# Fitting a minibinder to an antirestriction protein

The starting design is a 72-residue helical minibinder that rests its first helix, third helix and tail loop against an antirestriction protein from Gammaproteobacteria.

Target sequence: MKTARQQFLIQSQLVSDEQRLAFLPKHLNKEYLSFESSVYRVMDTICGNYNGGYWDFFELGNNGFYMAPHSSESFTIFVHGNGYEGSVSCDAAGIIATTYALNNLAWLTESEELIDKYYSLLDFARQHPEFRQIFAAID

Starting binder: SPVAEALAEAKIALEAILDYAKVGVPISPERVKEVHDVIDELDKADDDDVEALARARALIRDYLEEHGRLPR

Backbone model:
């Protein structure tokens, strides 16, 4: 809860248009193009009503980040591997897709930075209003 | 310094334009030359060179206008 001081709330800041091009390289070094493609591929795979569009980038106060579709629509998620099926906000869908992409890339590259980004995003996801749906989807 | 940080960030953005070109995002040869020239300028700039920063930011803005919001 926002008034609780037990865990410091992780802030989320929308990345400006001018800062977008530098954003992913700053977090991911040389792997950022592969990561970005993986996010879109995950969304194409898990979300039947996703058909592209603009994505927002979010900087987190714990040095994490995520991307999310710029949309007011709910997204229907089906994750074949764990059987999760449900409807989530665009923000939650973005967190799910980013989490899968970070996990996949971290294993492929054995990168400590990507592992740190993955856990930073999970910490943010724990405070998210849709945390139950997010964690069910990434289980 | 704030200007030095902004210069470094602008250089990263310009390098990303070139990286996207390598994976097939269209860009004119004239724009490629401009990006390389400004990167070279940033490599030589003092930590407080606000004019170099302004030129880098203008080029980044022009690129974003041409390509709309990137991607999918």
């Amino acid at each position: 809860m926002k008034t609780a001081r037990q865990q410091f709330l992780i802030q989320s800041q929308l990345v400006s248009d001018e800062q977008r091009l530098a954003f992913l390289p700053k977090h991911l070094n040389k792997e950022y193009l592969s990561f970005e493609s993986s996010v879109y591929r995950v969304m194409d795979t898990i979300c039947g009503n996703y058909n592209g569009g603009y994505w927002d980038f979010f900087e987190l106060g714990n040095n994490g980040f995520y991307m999310a579709p710029h949309s007011s629509e709910s997204f229907t998620i089906f994750v074949h591997g764990n059987g999760y099926e449900g409807s989530v906000s665009c923000d939650a869908a973005g967190i799910i897709a980013t989490t899968y992409a970070l996990n996949n890339l971290a294993w492929l590259t054995e990168s400590e930075e990507l592992i740190d980004k993955y856990y930073s995003l999970l910490d943010f996801a724990r405070q998210h209003p849709e945390f139950r749906q997010i964690f069910a989807a990434i289980d | 310094s704030p200007v030095a940080e902004a210069l470094a960030e602008a250089k990263i953005a310009l390098e990303a334009i070139l990286d996207y070109a390598k994976v097939g995002v269209p860009i004119s040869p004239e724009r490629v030359k401009e990006v390389h020239d400004v990167i070279d300028e940033l490599d030589k700039a003092d930590d407080d060179d606000v004019e170099a920063l302004a030129r880098a930011r203008a080029l980044i803005r022009d690129y974003l206008e041409e390509h709309g919001r990137l991607p999918r």

All structures and binding effects here are computed, not measured, and may be mistaken.

Binder residues A13, I17, Y63 and L64 gather around target L21. Along helix 1, E9 forms a salt bridge with target K26, I12 meets target A22 and P25, and D19, Y20 and V23 cover target Y32, L33 and E36. In the tail, R69 and R72 pair with target D17 and D44.

Each mutant is made from, and compared with, the best design so far, called the parent. Edits always name binder residues.

## Helix 1 and the tail

Problem: What does E9I+I12V+Y20E do in helix 1?

Solution: It is predicted to be very harmful, leaving no reliable binding pose. It removes the charge facing target K26, trims a hydrophobic contact, and replaces a ring that hydrogen-bonds to target E36 with a potentially repelling acid.

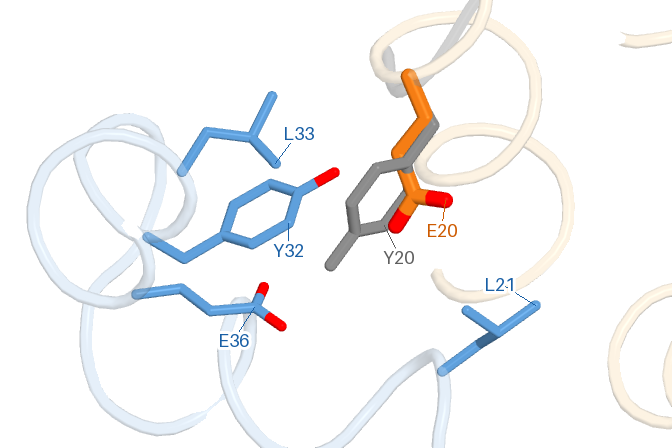
Y20E, with the old side chain gray, the new one orange, and target L21, Y32, L33 and E36 blue. Only one of the repeated predictions is pictured each time, with dashes for its possible hydrogen bonds; the text goes by what most predictions agree on, which may be fewer bonds.

Problem: How does A16Y+R72K fare?

Solution: The modelled interface deteriorates sharply, and the binder's placement becomes uncertain. A16 sits just off target L21, P25 and Y32, where tyrosine may not fit. Lysine keeps the charge of R72 but might not reproduce its contacts with target Y40 and D44.

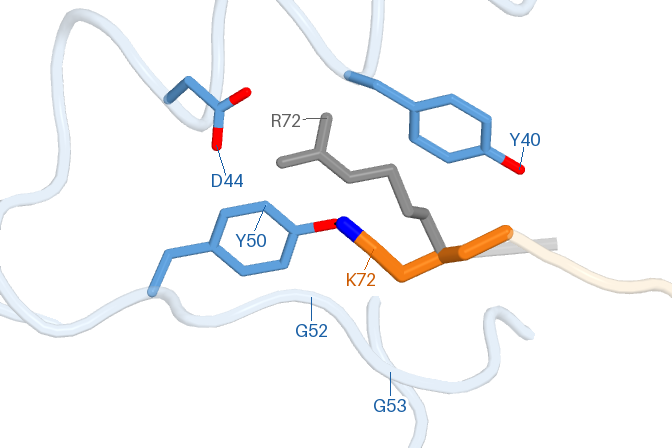
R72K beside target Y40, D44, Y50 and G53.

Problem: What follows from A13L+R69K+L70H?

Solution: The trio is computed to be highly unfavorable. With no dependable pose, the cause is unclear. Leucine may crowd target L21 where A13 fits, while both tail edits alter side chains near target Y54.

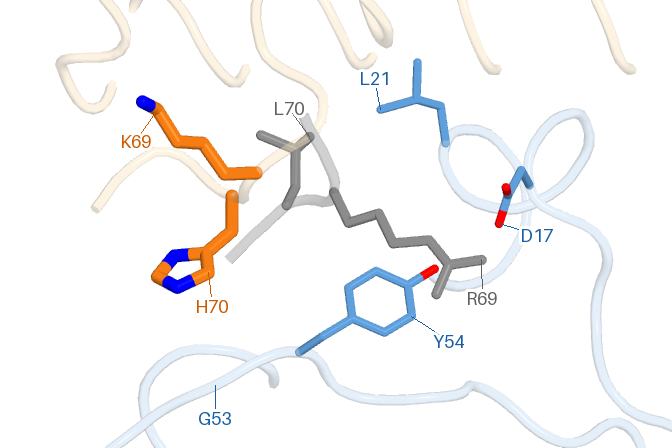
L70H and R69K, laid onto the parent's pose, near target D17, L21, G53 and Y54.

## Around target L21 and Y54

Problem: What happens with L64M+L70Q, in helix 3 and the tail?

Solution: The modelled interface improves, and this mutant becomes the parent. Flexible M64 keeps the contact with target L21 and also reaches target D17, while Q70 only grazes target G53 and Y54. Binder E9 and P71 gain packing against target K26 and G53, respectively. Either edit could be responsible.

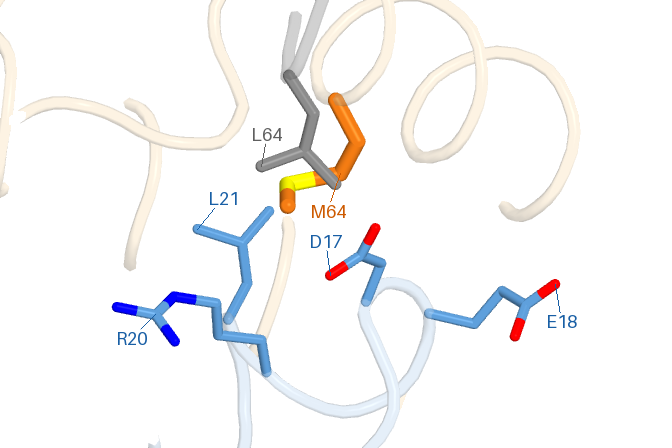
L64M among target D17, E18, R20 and L21.

Problem: How does I12A+A13N+A58E compare?

Solution: It is predicted to be strongly harmful, and no clear pose emerges. Alanine offers target A22 and P25 less surface than I12 does, and asparagine brings a polar group to hydrophobic target L21. A58, in helix 3, has no stable target contact to lose.

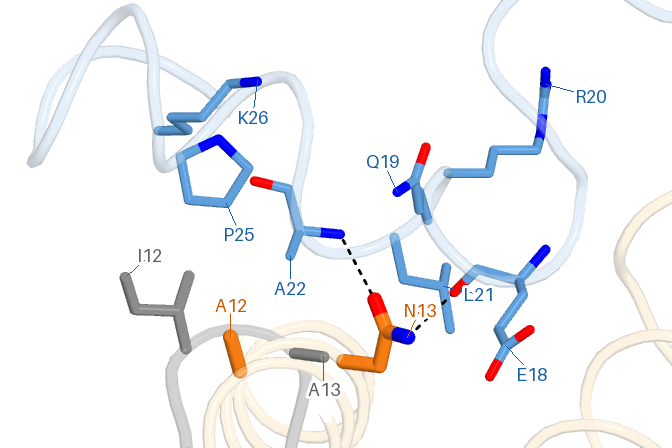
A13N and I12A facing target L21, A22, P25 and K26.

Problem: What about two aromatics, I12W+R72F?

Solution: The pair is computed to be very unfavorable. W12 reaches target A22, P25 and K26, but binder E9 loses its salt bridge to that lysine, perhaps displaced by the ring. F72 lies against target E36 and Y40, without the salt bridge to target E36 or backbone hydrogen bond to target G53 that R72 makes in this parent.

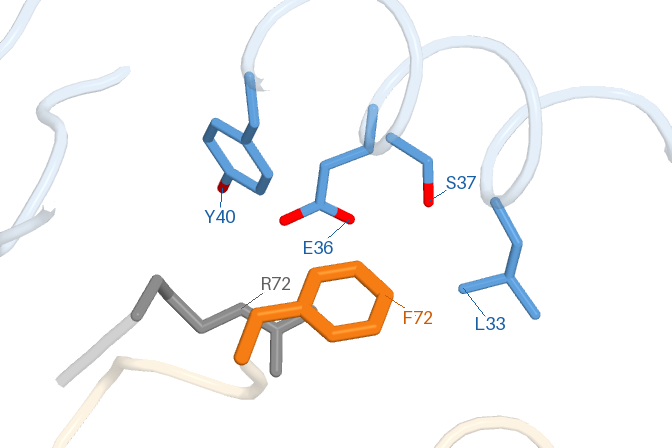
R72F near target L33, E36 and Y40, with the old binder laid onto the new pose.

Problem: Where does A13L+M64L+Q70S lead?

Solution: The modelled interface deteriorates badly, with no trustworthy pose. Both mutants containing A13L share this fate, suggesting crowding at target L21, although this one also replaces both inherited edits.

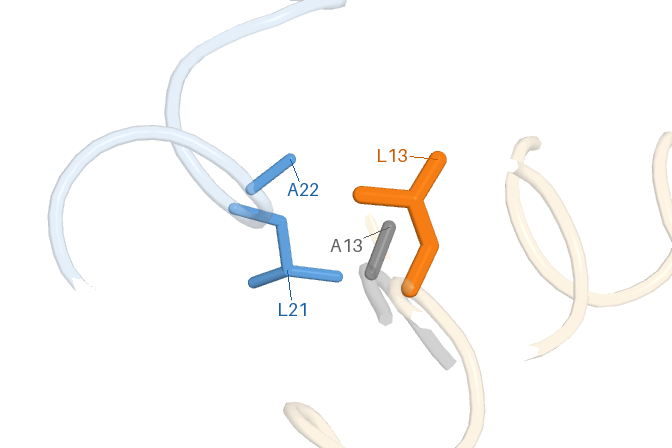
A13L next to target L21 and A22.

## The tail and its neighbours

Problem: What does replacing the tail's arginines with R69Y+R72L do?

Solution: It is predicted to be helpful, and both edits join the parent. Y69 rests on target D17 and Y54, with a backbone hydrogen bond to target R20, while L72 touches target E36. Between them, Q70 gains hydrogen bonds to target R20 and the backbone of target G53. The reseated tail apparently outweighs the lost salt bridges and some lost packing by binder M64 and P71.

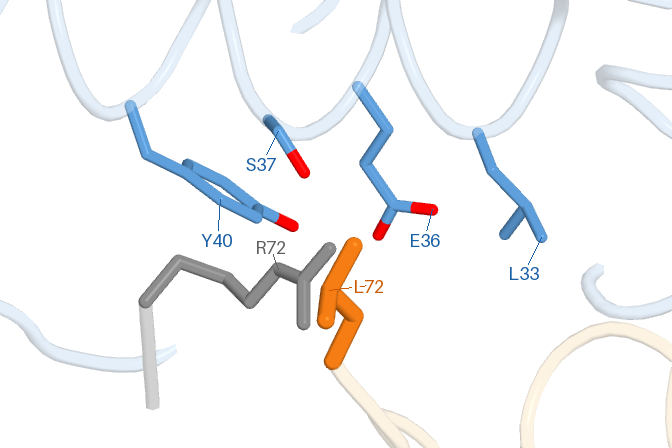
R72L near target L33, E36 and Y40, with the old binder laid onto the new pose.

Problem: What is the effect of A16M+Q70D?

Solution: The effect is computed to be strongly unfavorable, and the pose is unresolved. Methionine adds bulk against target L21. Aspartate is shorter than Q70 and lacks its amide donor, so it may not sustain the hydrogen bonds to the backbone of target G53 and W55.

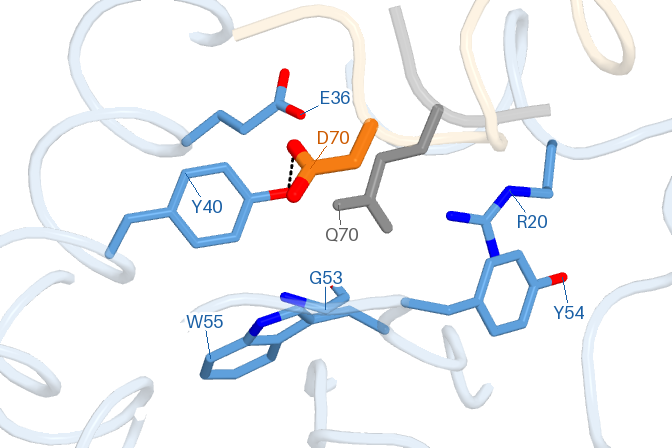
Q70D with target R20, G53, Y54 and W55.

Problem: How does I17F+Y69M turn out?

Solution: The modelled interface deteriorates greatly. Despite its size, F17 only brushes target L21, where I17 packs. M69 keeps the tyrosine's partners and binder A16 gains contact with target Y32, so the contacts hardly explain so large a drop.

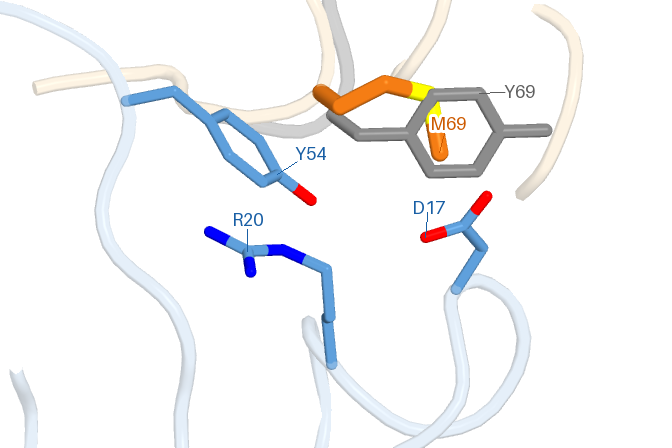
Y69M beside target D17, R20 and Y54.

## The face of helices 1 and 3

Problem: What comes of E9D+V23S+I60N?

Solution: Together they are predicted to be very harmful. D9 keeps the salt bridge to target K26, and N60 hydrogen-bonds to the backbone of target E18. However, the binder shifts, S23 nearly loses target L33, and Q70 loses its bonds to target R20 and G53. A new hydrogen bond need not repay disruption elsewhere.

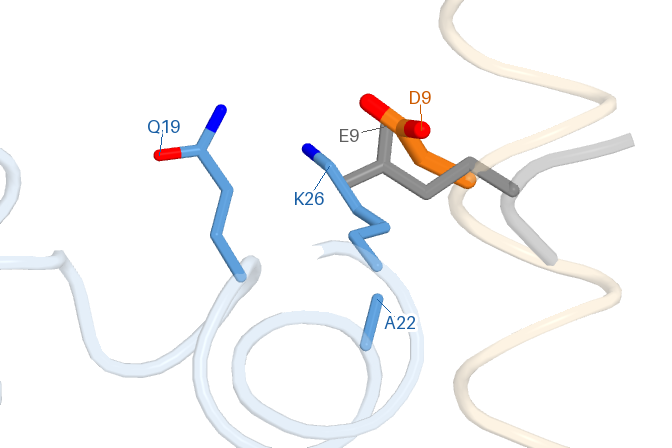
E9D near target Q19, A22 and K26.

Problem: And Y20N+I60F?

Solution: This mutant is computed to be far less favorable, with no settled pose. Y20 spans target L21, Y32 and L33 while hydrogen-bonding to target E36, a reach asparagine probably cannot match. Phenylalanine at 60 may also crowd target L21.

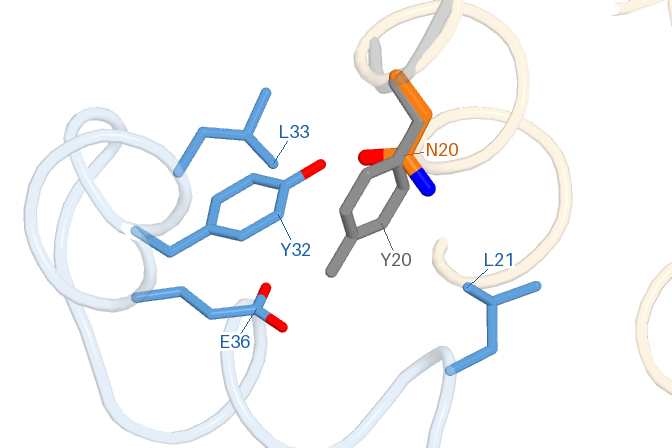
Y20N, laid onto the parent's pose, with target L21, Y32, L33 and E36.

Problem: How does the design respond to E9D+I12W+A13Y?

Solution: Its modelled interface deteriorates severely, and the binder cannot be placed reliably. Earlier mutants with D9 or W12 retain a pose, so suspicion falls on tyrosine squeezed against target L21 and A22, though the combination could be the cause.

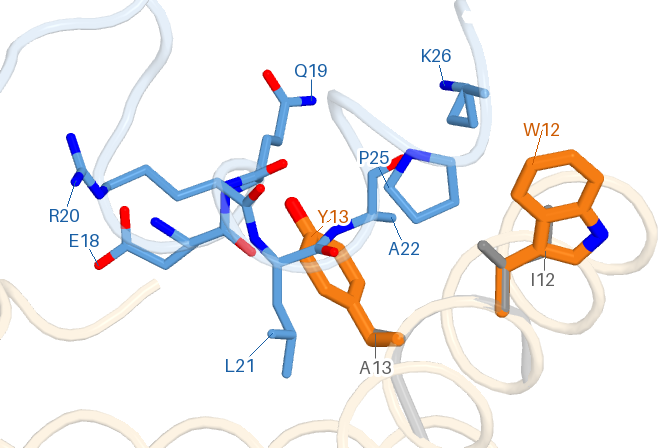
I12W and A13Y, laid onto the parent's pose, against target L21, A22, P25 and K26.

## Target D17 to L21, and positions outside the interface

Problem: What does V35I+Y69R+Q70F bring?

Solution: It is predicted to be highly harmful. R69 restores the salt bridge to target D17, but F70 cannot make glutamine's side-chain hydrogen bonds and only skims target Y54. Binder A16 and L72 also lose packing. Position 35, in helix 2, has no lasting target contact either way, so the tail is the likelier cause.

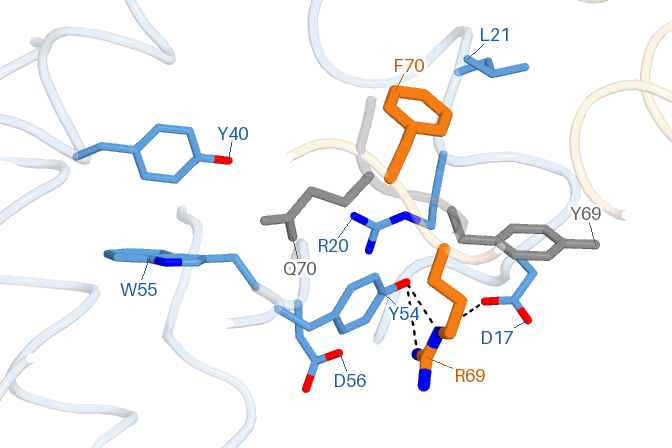
Q70F and Y69R with target D17, R20, Y54 and W55.

Problem: What changes with L7M+I17A+R61K?

Solution: The set is computed to be favorable, and all three edits carry forward. A17 largely withdraws from target L21, while binder I60 settles against that leucine and A16 gains target Y32. The smaller residue may let the helices sit closer, although Q70 loses its bond to target R20. M7 and K61 make no steady target contact but could contribute indirectly.

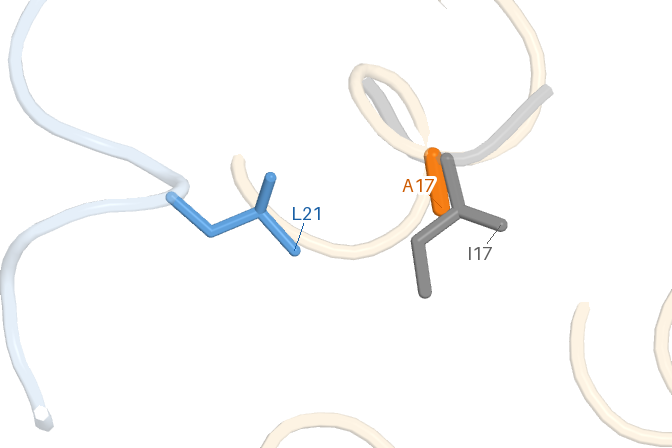
I17A beside target L21.

Problem: What results from A13E+A16I+Y69L?

Solution: The modelled interface deteriorates steeply, leaving no credible pose. Glutamate and branched isoleucine replace alanines lying against target L21, plausibly burying a charge and overfilling the space. The tail also gives up its ring against target D17 and Y54.

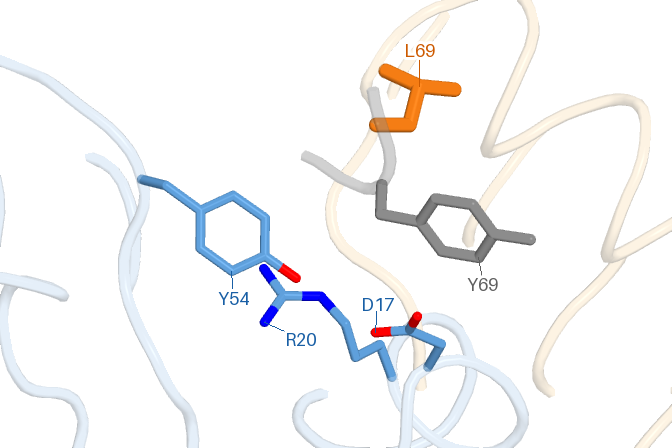
Y69L, laid onto the parent's pose, near target D17, R20 and Y54.

## The whole interface

The best design carries L7M+I17A+R61K+L64M+R69Y+L70Q+R72L. It is computed to be far more favorable than the start, with a confidently predicted interface.

Its sequence: SPVAEAMAEAKIALEAALDYAKVGVPISPERVKEVHDVIDELDKADDDDVEALARARALIKDYMEEHGYQPL

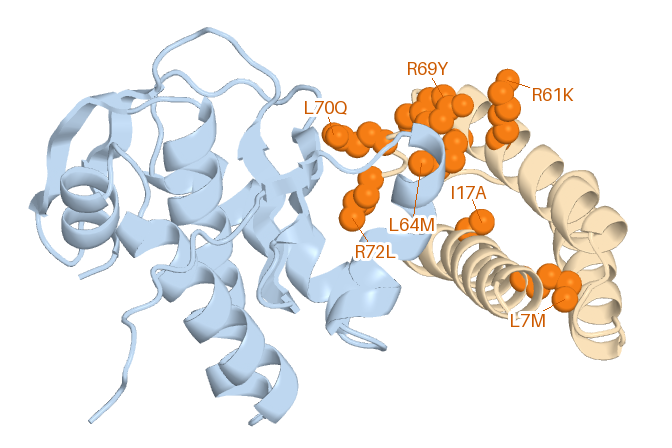
The final complex, with the target pale blue, the binder pale orange, and side chains that differ from the start as orange spheres.

What does this target want? Since edits always come in groups, single-position preferences are inferences. The predictions favor a close hydrophobic fit around target L21, with small A13 and A16 on helix 1 and larger I60, Y63 and M64 on helix 3. Alanine suffices at binder position 17.

Along helix 1, they favor acidic E9 for target K26, medium-sized I12 for target A22 and P25, hydrogen-bonding D19 for target Y32, and hydrophobic V23 for target L33. Y20 supplies both a packing ring and a hydrogen bond to target E36. In the tail, they prefer aromatic Y69 and aliphatic L72 flanking Q70, whose amide suits the backbone of target G53 and W55.

The predictions argue against larger residues at binder positions 13 and 16, shrinking or greatly enlarging I12, replacing Y20 with a shorter polar residue, and giving up the amide at 70.